Biochemist: This site on Wsv206, from Nimaviridae, mixes charged side chains, exposed loop backbone and nonpolar patches. How does a small helical binder pair up the polar groups while covering the greasy ones?

The target is MSSGKVTYEIVEGGLLNNKYLLDGGAAICLQSNCVARKRHAGSLHDNLFKMLGFGDPYKQRRGKTNSKNLAIIEDRPQLGSVSVVQHPTEPERFCSMTFLFAQYNMGNGRKCYFPNDKEYVESCKKHERVHKSSTEMKRLRLYYFNKCLHAIAKSPAMKKYNKIIFPARIGCAAAGGDWEKYHASIRDFSTIIDKEVIIVSQRM

The starting 78-residue minibinder is DFFVNEVKAELKYYVENVDDEDDALDFIEVAKNNLKEASSKKEAEEILAIIIVLLEKKEPLLKPYIKEVKDFYKELVS

Here is the predicted structure of the unmutated complex.
Amino acid sequence: MSSGKVTYEIVEGGLLNNKYLLDGGAAICLQSNCVARKRHAGSLHDNLFKMLGFGDPYKQRRGKTNSKNLAIIEDRPQLGSVSVVQHPTEPERFCSMTFLFAQYNMGNGRKCYFPNDKEYVESCKKHERVHKSSTEMKRLRLYYFNKCLHAIAKSPAMKKYNKIIFPARIGCAAAGGDWEKYHASIRDFSTIIDKEVIIVSQRM
Amino acid sequence: DFFVNEVKAELKYYVENVDDEDDALDFIEVAKNNLKEASSKKEAEEILAIIIVLLEKKEPLLKPYIKEVKDFYKELVS
């Protein structure tokens, strides 16, 4: 029985280290919600974008006329899907960024950030059932995280990458996920993909 | 530290959007989870410090929960 191969790395700067950024065979995995139009200032994603100059799925989303902070419906990615973004001019030299759309709404999914936008309210109920218990919301997000992992395993766009890289405790900050469960999902994922799976922590 | 930085960046955004008691309870639940997911006592102390600063800034809704979060931390590391 193969135990799956996950490599654990602790490096200065974590995923911001050039070891990962200057590796055209690496796909760096991050989560993104489906509704927002701005990355969070100071986040890992924000720092990666500032260093690489590309890879911002939020920026590509067109804003609603009356709710400019919300993406129009047509630009919201589907829960459980992934987006692979290559460096625009030097894809063989630089890593790609792979965005996992495992979260519909921002935060832990229970807050209605724009209560006066009826479409947004209804979409949150439809996709994440915003009135569900905290436990059910965590299960739903983990379910979609696993769907994203399966989407990576089946994606033709991932064929060129030999390394799939996750930040340690992905999904566990404001989203409120339990790392033990996300870690287990990544380990299971490593048994079905013929690529090196790496979890990166920042050295203090 | 990148998990600590992630917590800081995301919770700062979240706290700006705490508008009622239900939001406050959700924020506290997430804050406790972030403490639980710390990989070391040092990291937990750093996360706790961030959380306390954020709770203090949201006076009627979040400041009353400081003792609860500190008590949770004490139980977590005991």

Structural biologist: We can compare mutations in the binder by the target residues they touch. Every structure and outcome here is a computed prediction, with nothing measured experimentally.

Biochemist: What does the first step, Glu37Tyr, do?

Structural biologist: Binder Glu37 has backbone-mediated hydrogen bonds with target Arg169 and Trp179, and lies near the like-charged Asp178. Computed binding is essentially unchanged, so the start remains the running best. Tyrosine rests against Asp178, Trp179 and Glu180 and hydrogen-bonds to Glu180, but contacts lost from the binder's first helix may offset that.

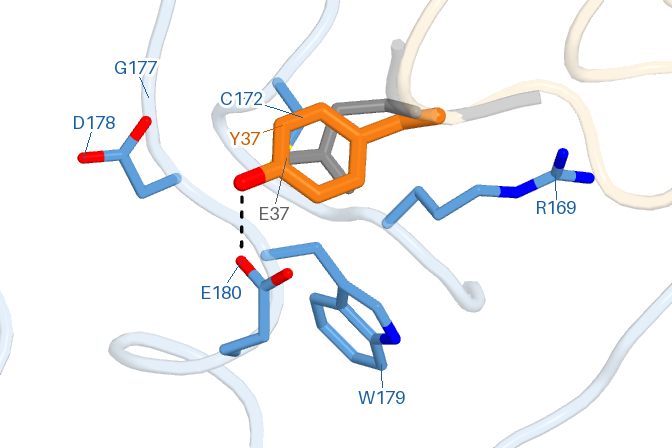
Glu37Tyr near target Arg169 and Trp179, with the old side chain gray, the new one orange and target residues blue. The close-ups each come from a single predicted structure, whose polar contacts are dashed; only those that persist from model to model count as bonds in the text.

Biochemist: And Asp26Thr, in the second helix?

Structural biologist: Asp26 forms a salt bridge with target Arg110. The variant ranks far lower and cannot be placed reliably, probably because neutral threonine cannot replace that charge pair.

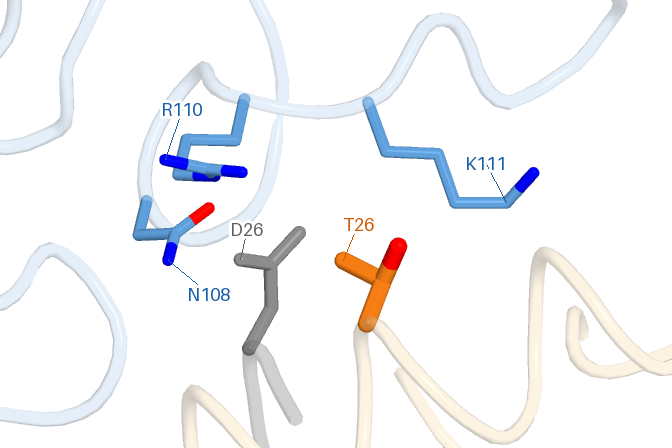
Asp26Thr beside target Asn108, Arg110 and Lys111.

Biochemist: What about Phe2Asn with Asp26Tyr?

Structural biologist: Phe2 leans on target Leu44, while Asp26 pairs with Arg110. Computed binding goes down sharply, leaving the binder's position uncertain. Losing a nonpolar contact and a salt bridge could both contribute.

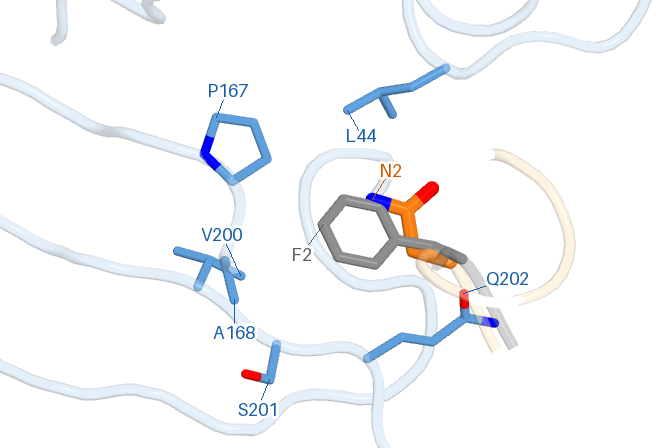
Phe2Asn laid onto the earlier pose, near target Leu44 and Pro167.

Biochemist: How do Glu6Ile and Glu43Asp fare together?

Structural biologist: Glu6 touches target Ser43 and hydrogen-bonds to the Leu44 backbone; Glu43, in the binder's third helix, pairs with target Arg169. The predicted effect is strongly negative, with no dependable structure. Isoleucine's side chain cannot hydrogen-bond, and aspartate may fall short of the arginine, so either could be responsible.

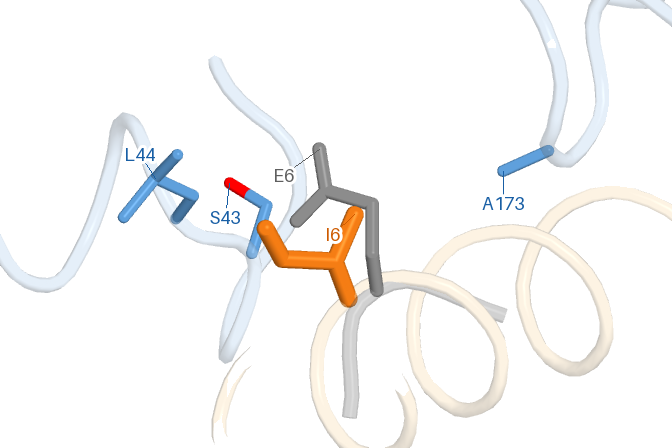
Glu6Ile overlaid on the earlier pose, beside target Ser43 and Leu44.

Biochemist: And Phe3Leu with Tyr14Val?

Structural biologist: Phe3 lies against target Arg169 and Cys172, while Tyr14 only grazes target Asn108 and Tyr113. This pair ranks far lower. Its contacts are uncertain, but the smaller side chains may leave gaps where the rings sit.

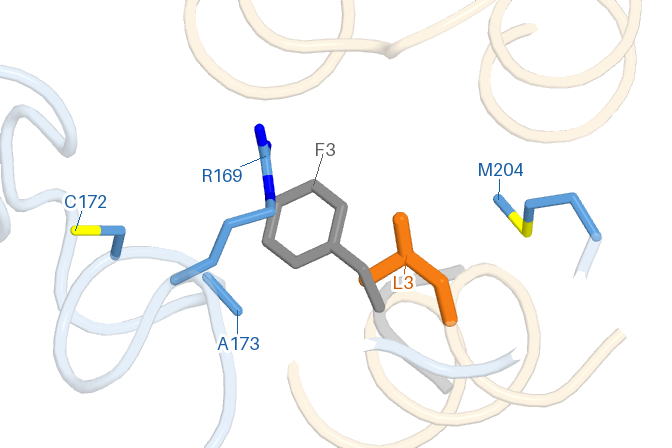
Phe3Leu near target Arg169, Cys172 and Ala173.

Biochemist: What if Glu43Asp comes with Glu10Thr?

Structural biologist: Glu10 hydrogen-bonds to the backbone of target Ala174, and Glu43 bridges to Arg169. Computed binding goes far down, and no clear arrangement emerges. Both poor pairings share Glu43Asp, which casts suspicion on it without isolating it.

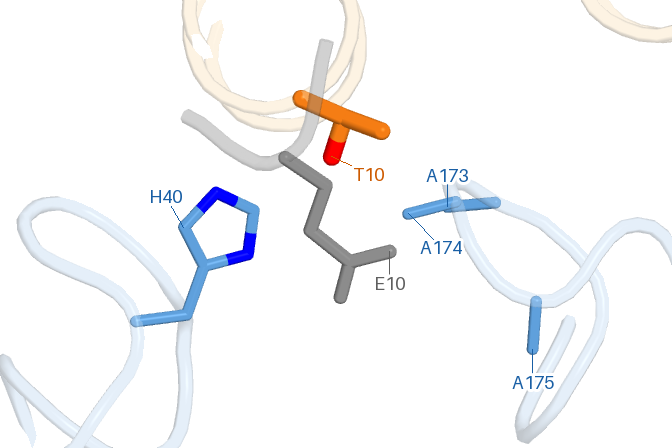
Glu10Thr near target His40 and Ala174.

Biochemist: What does Phe2Asn do alone?

Structural biologist: It removes the ring touching target Leu44, and the design ranks lower. The placement is unreliable, but a small polar amide probably suits that patch poorly. The steeper fall alongside Asp26Tyr suggests that mutation carries its own cost.

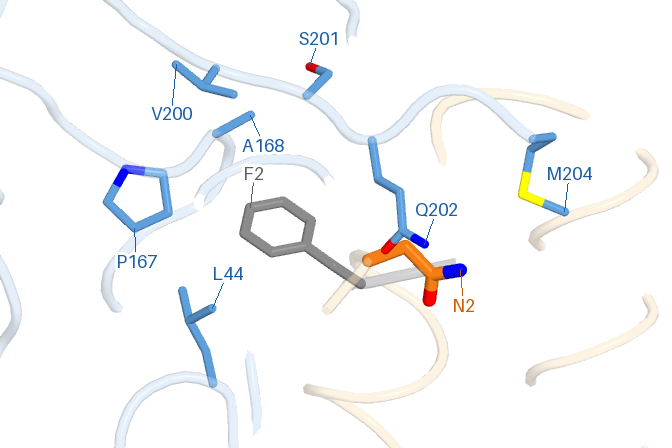
Phe2Asn superimposed on the earlier pose, near target Leu44, Pro167 and Gln202.

Biochemist: How about Glu10Gln with Asn17Phe?

Structural biologist: Glu10 bonds to target Ala174; Asn17 touches target Tyr113 and bonds through its backbone to Lys111. The predicted effect is negative, so the start is still the running best. Without a trustworthy structure, the contacts cannot say which mutation matters.

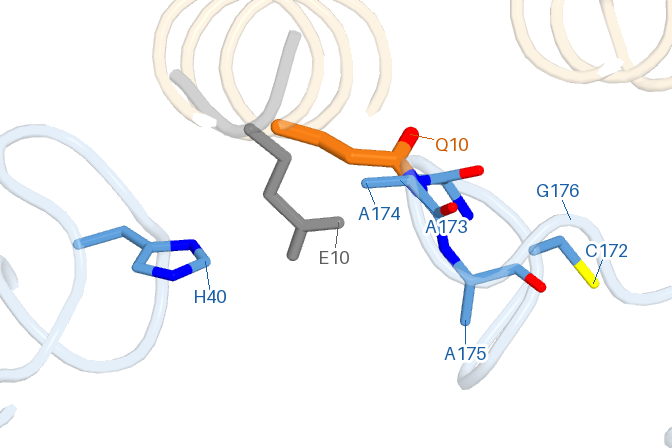
Glu10Gln laid onto the earlier pose, near target His40 and Ala174.

Biochemist: And Glu29Asp with Glu37Met?

Structural biologist: Glu29 hydrogen-bonds to target Ser134, and Glu37 sits by Asp178 and Trp179. Computed binding goes up, and both mutations enter the running best. Asp29 keeps its bond, Met37 nestles against target Cys172, Asp178 and Trp179, and binder Asn33 gains a hydrogen bond to target Lys138. Relief of repulsion is unlikely to explain everything, since tyrosine also removes that charge without benefit. Methionine's flexible fit or the shorter aspartate may matter.

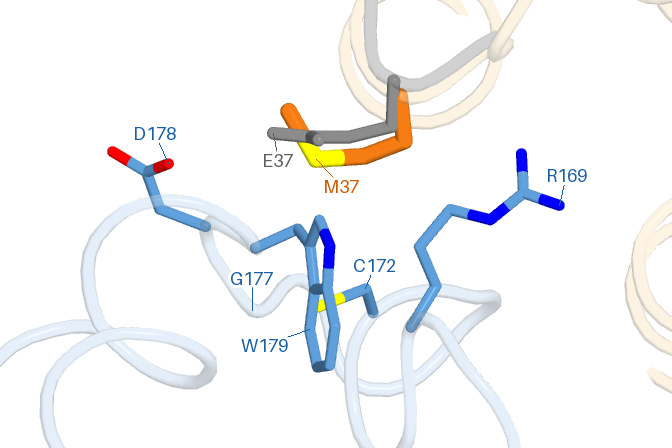
Glu37Met among target Cys172, Asp178 and Trp179.

Biochemist: From there, what do Phe3Leu and Asn34Glu do?

Structural biologist: Phe3 contacts target Arg169, Cys172 and Ala173, and binder Asn34 also touches Ala173. The variant ranks far lower, with an uncertain interface. Both pairs containing Phe3Leu fare badly, hinting that the ring matters, though burying a new charge could also be costly.

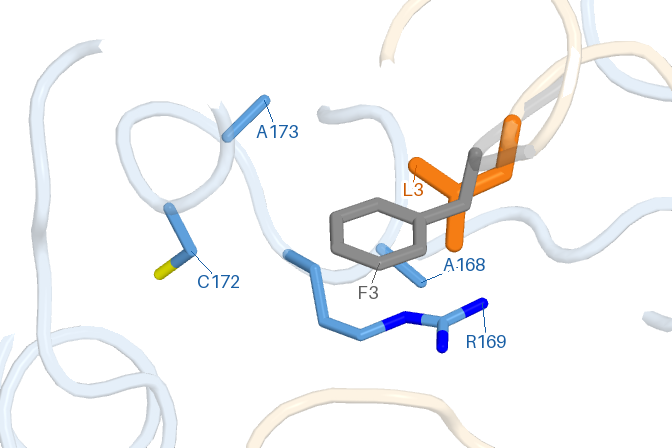
Phe3Leu overlaid on the earlier pose, beside target Arg169, Cys172 and Ala173.

Biochemist: What about Ala9Lys with Glu10Gly?

Structural biologist: Ala9 sits against target Gly42 and Ser43, and Glu10 bonds to Ala174. The predicted effect is strongly negative, and the binder has no well-defined position. Lysine may be too bulky there, or glycine may loosen the helix; this step cannot distinguish them.

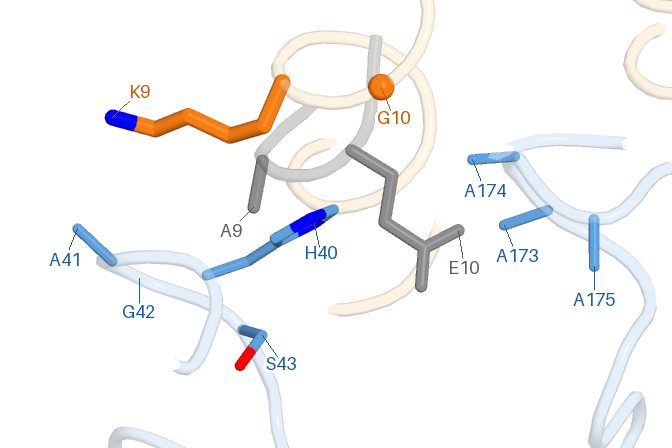
Ala9Lys and Glu10Gly near target Gly42, Ser43 and Ala174.

Biochemist: And Asn33Lys?

Structural biologist: Asn33 touches target Gly176 and hydrogen-bonds to Lys138 and the Gly177 backbone. Computed binding goes down. The new lysine loses those bonds and sits near Lys138, while binder Asp29 loses its bond to target Ser134. Trading hydrogen bonds for repulsion is the likely cost.

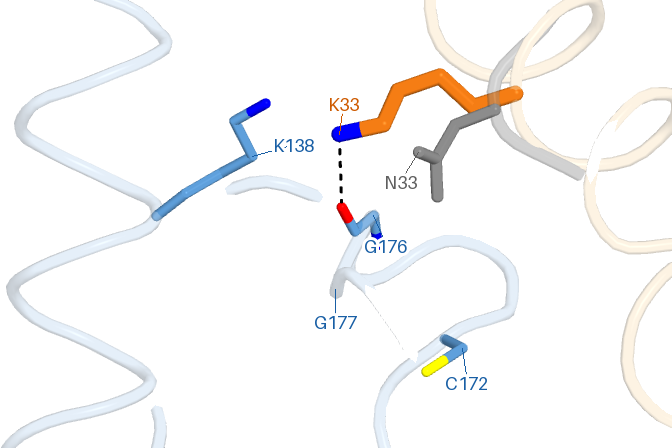
Asn33Lys beside target Lys138, Gly176 and Gly177.

Biochemist: How do Phe2Met and Asn17Tyr fare?

Structural biologist: Phe2 now touches target Gly14, Leu44, Pro167, Ser201 and Gln202; Asn17 meets target Lys111 and Tyr113. The pair ranks higher and becomes the running best. Met2 retains Gly14, Leu44 and Gln202, and Tyr17 adds packing against Lys111, although binder Asn33 loses its bond to target Lys138. Methionine plausibly preserves nonpolar cover while tyrosine extends it, but neither earns separate credit. Phenylalanine at 17 ranks lower alongside Glu10Gln, so a ring there is no guarantee.

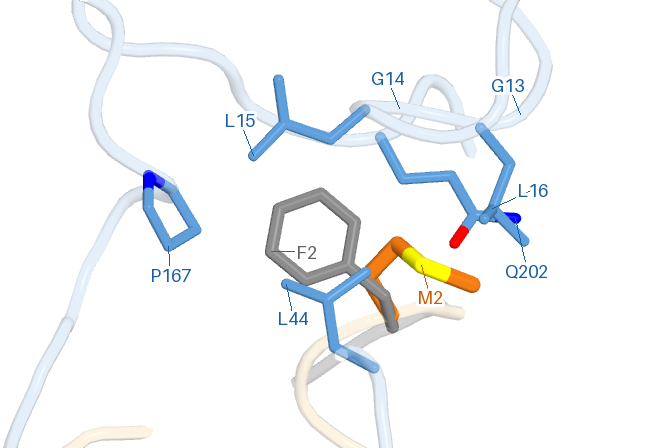
Phe2Met among target Gly14, Leu44 and Gln202.

Biochemist: What does Asp29Gln do?

Structural biologist: Asp29 now only brushes target Ser134 and Lys138. Computed binding goes down steeply. Glutamine makes just a glancing contact with target Arg110. Such faint contacts do not explain the drop, though losing a negative charge near basic residues might.

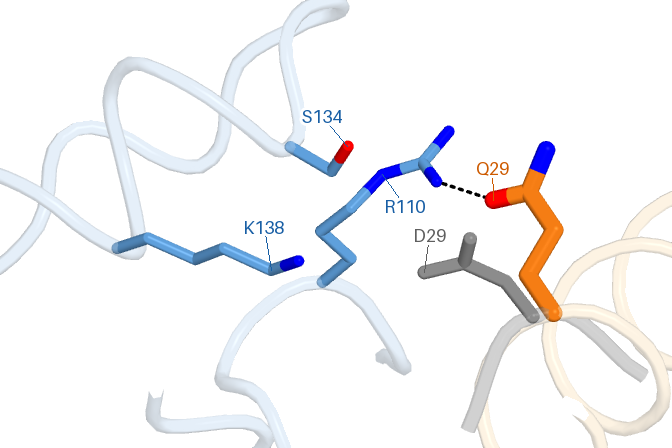
Asp29Gln near target Arg110, Ser134 and Lys138.

Biochemist: And Glu10Gly alone?

Structural biologist: Glu10 still touches target Ala174 and bonds to its backbone. The predicted effect is positive, and the mutation is kept. Glycine scarcely reaches the target, but binder Tyr14 now lies against target His40 and hydrogen-bonds to it, and binder Glu6 gains packing against target Leu44. Removing the side chain may let the helix settle closer, as threonine or glutamine might not. This also points to Ala9Lys as the likelier problem in the earlier pair, although the background differs.

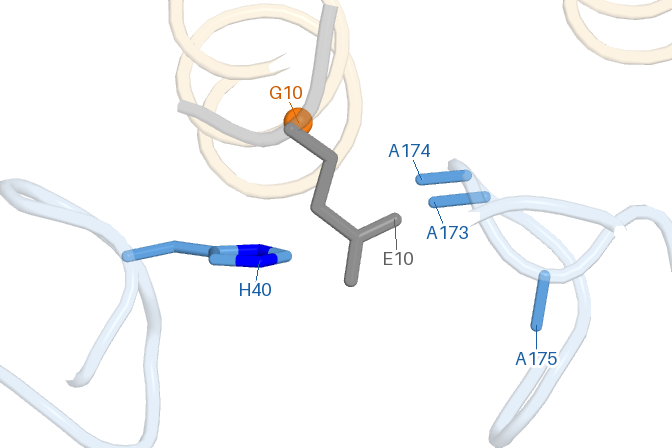
Glu10Gly beside target His40, Ala173 and Ala174.

Biochemist: Which design ranks highest overall?

Structural biologist: This one, carrying Phe2Met, Glu10Gly, Asn17Tyr, Glu29Asp and Glu37Met. It ranks far higher than the start, with a confidently predicted interface.

Its sequence is DMFVNEVKAGLKYYVEYVDDEDDALDFIDVAKNNLKMASSKKEAEEILAIIIVLLEKKEPLLKPYIKEVKDFYKELVS

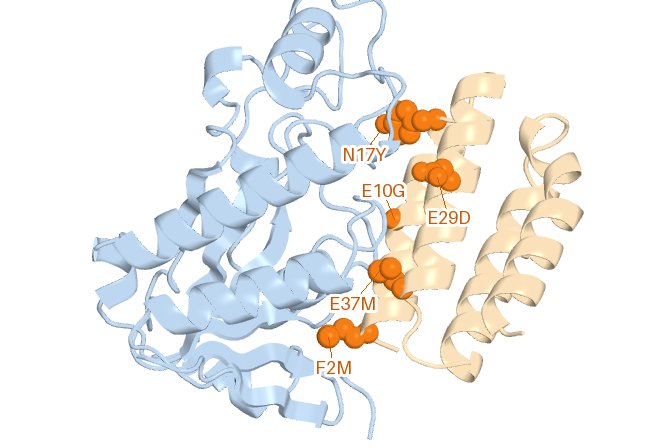
The final complex, with the target pale blue, the binder pale orange and side chains that differ from the start as orange spheres.

Biochemist: So what does this target want from a binder?

Structural biologist: The predictions favor acidic binder residues facing the target's basic ones: Asp26 at Arg110, Asp19 and Asp23 at Lys111, Glu43 at Arg169, and an acid at position 29. Of these, only positions 26 and 29 have support from single mutations.

They also favor nonpolar cover, with binder Met2 on target Leu44, Phe3 on Arg169 and Cys172, and Met37 on Trp179. Binder tyrosines 13, 14 and 17 cover the target's His40, Met106 and Tyr113 region. Against the target's loops, binder positions 9 and 10 do best small, while Glu6 and Asn33 supply hydrogen bonds to exposed backbone.

They disfavor a small polar residue at binder position 2, neutral replacements at 26 or 29, a positive charge at 33, and probably bulk at 9.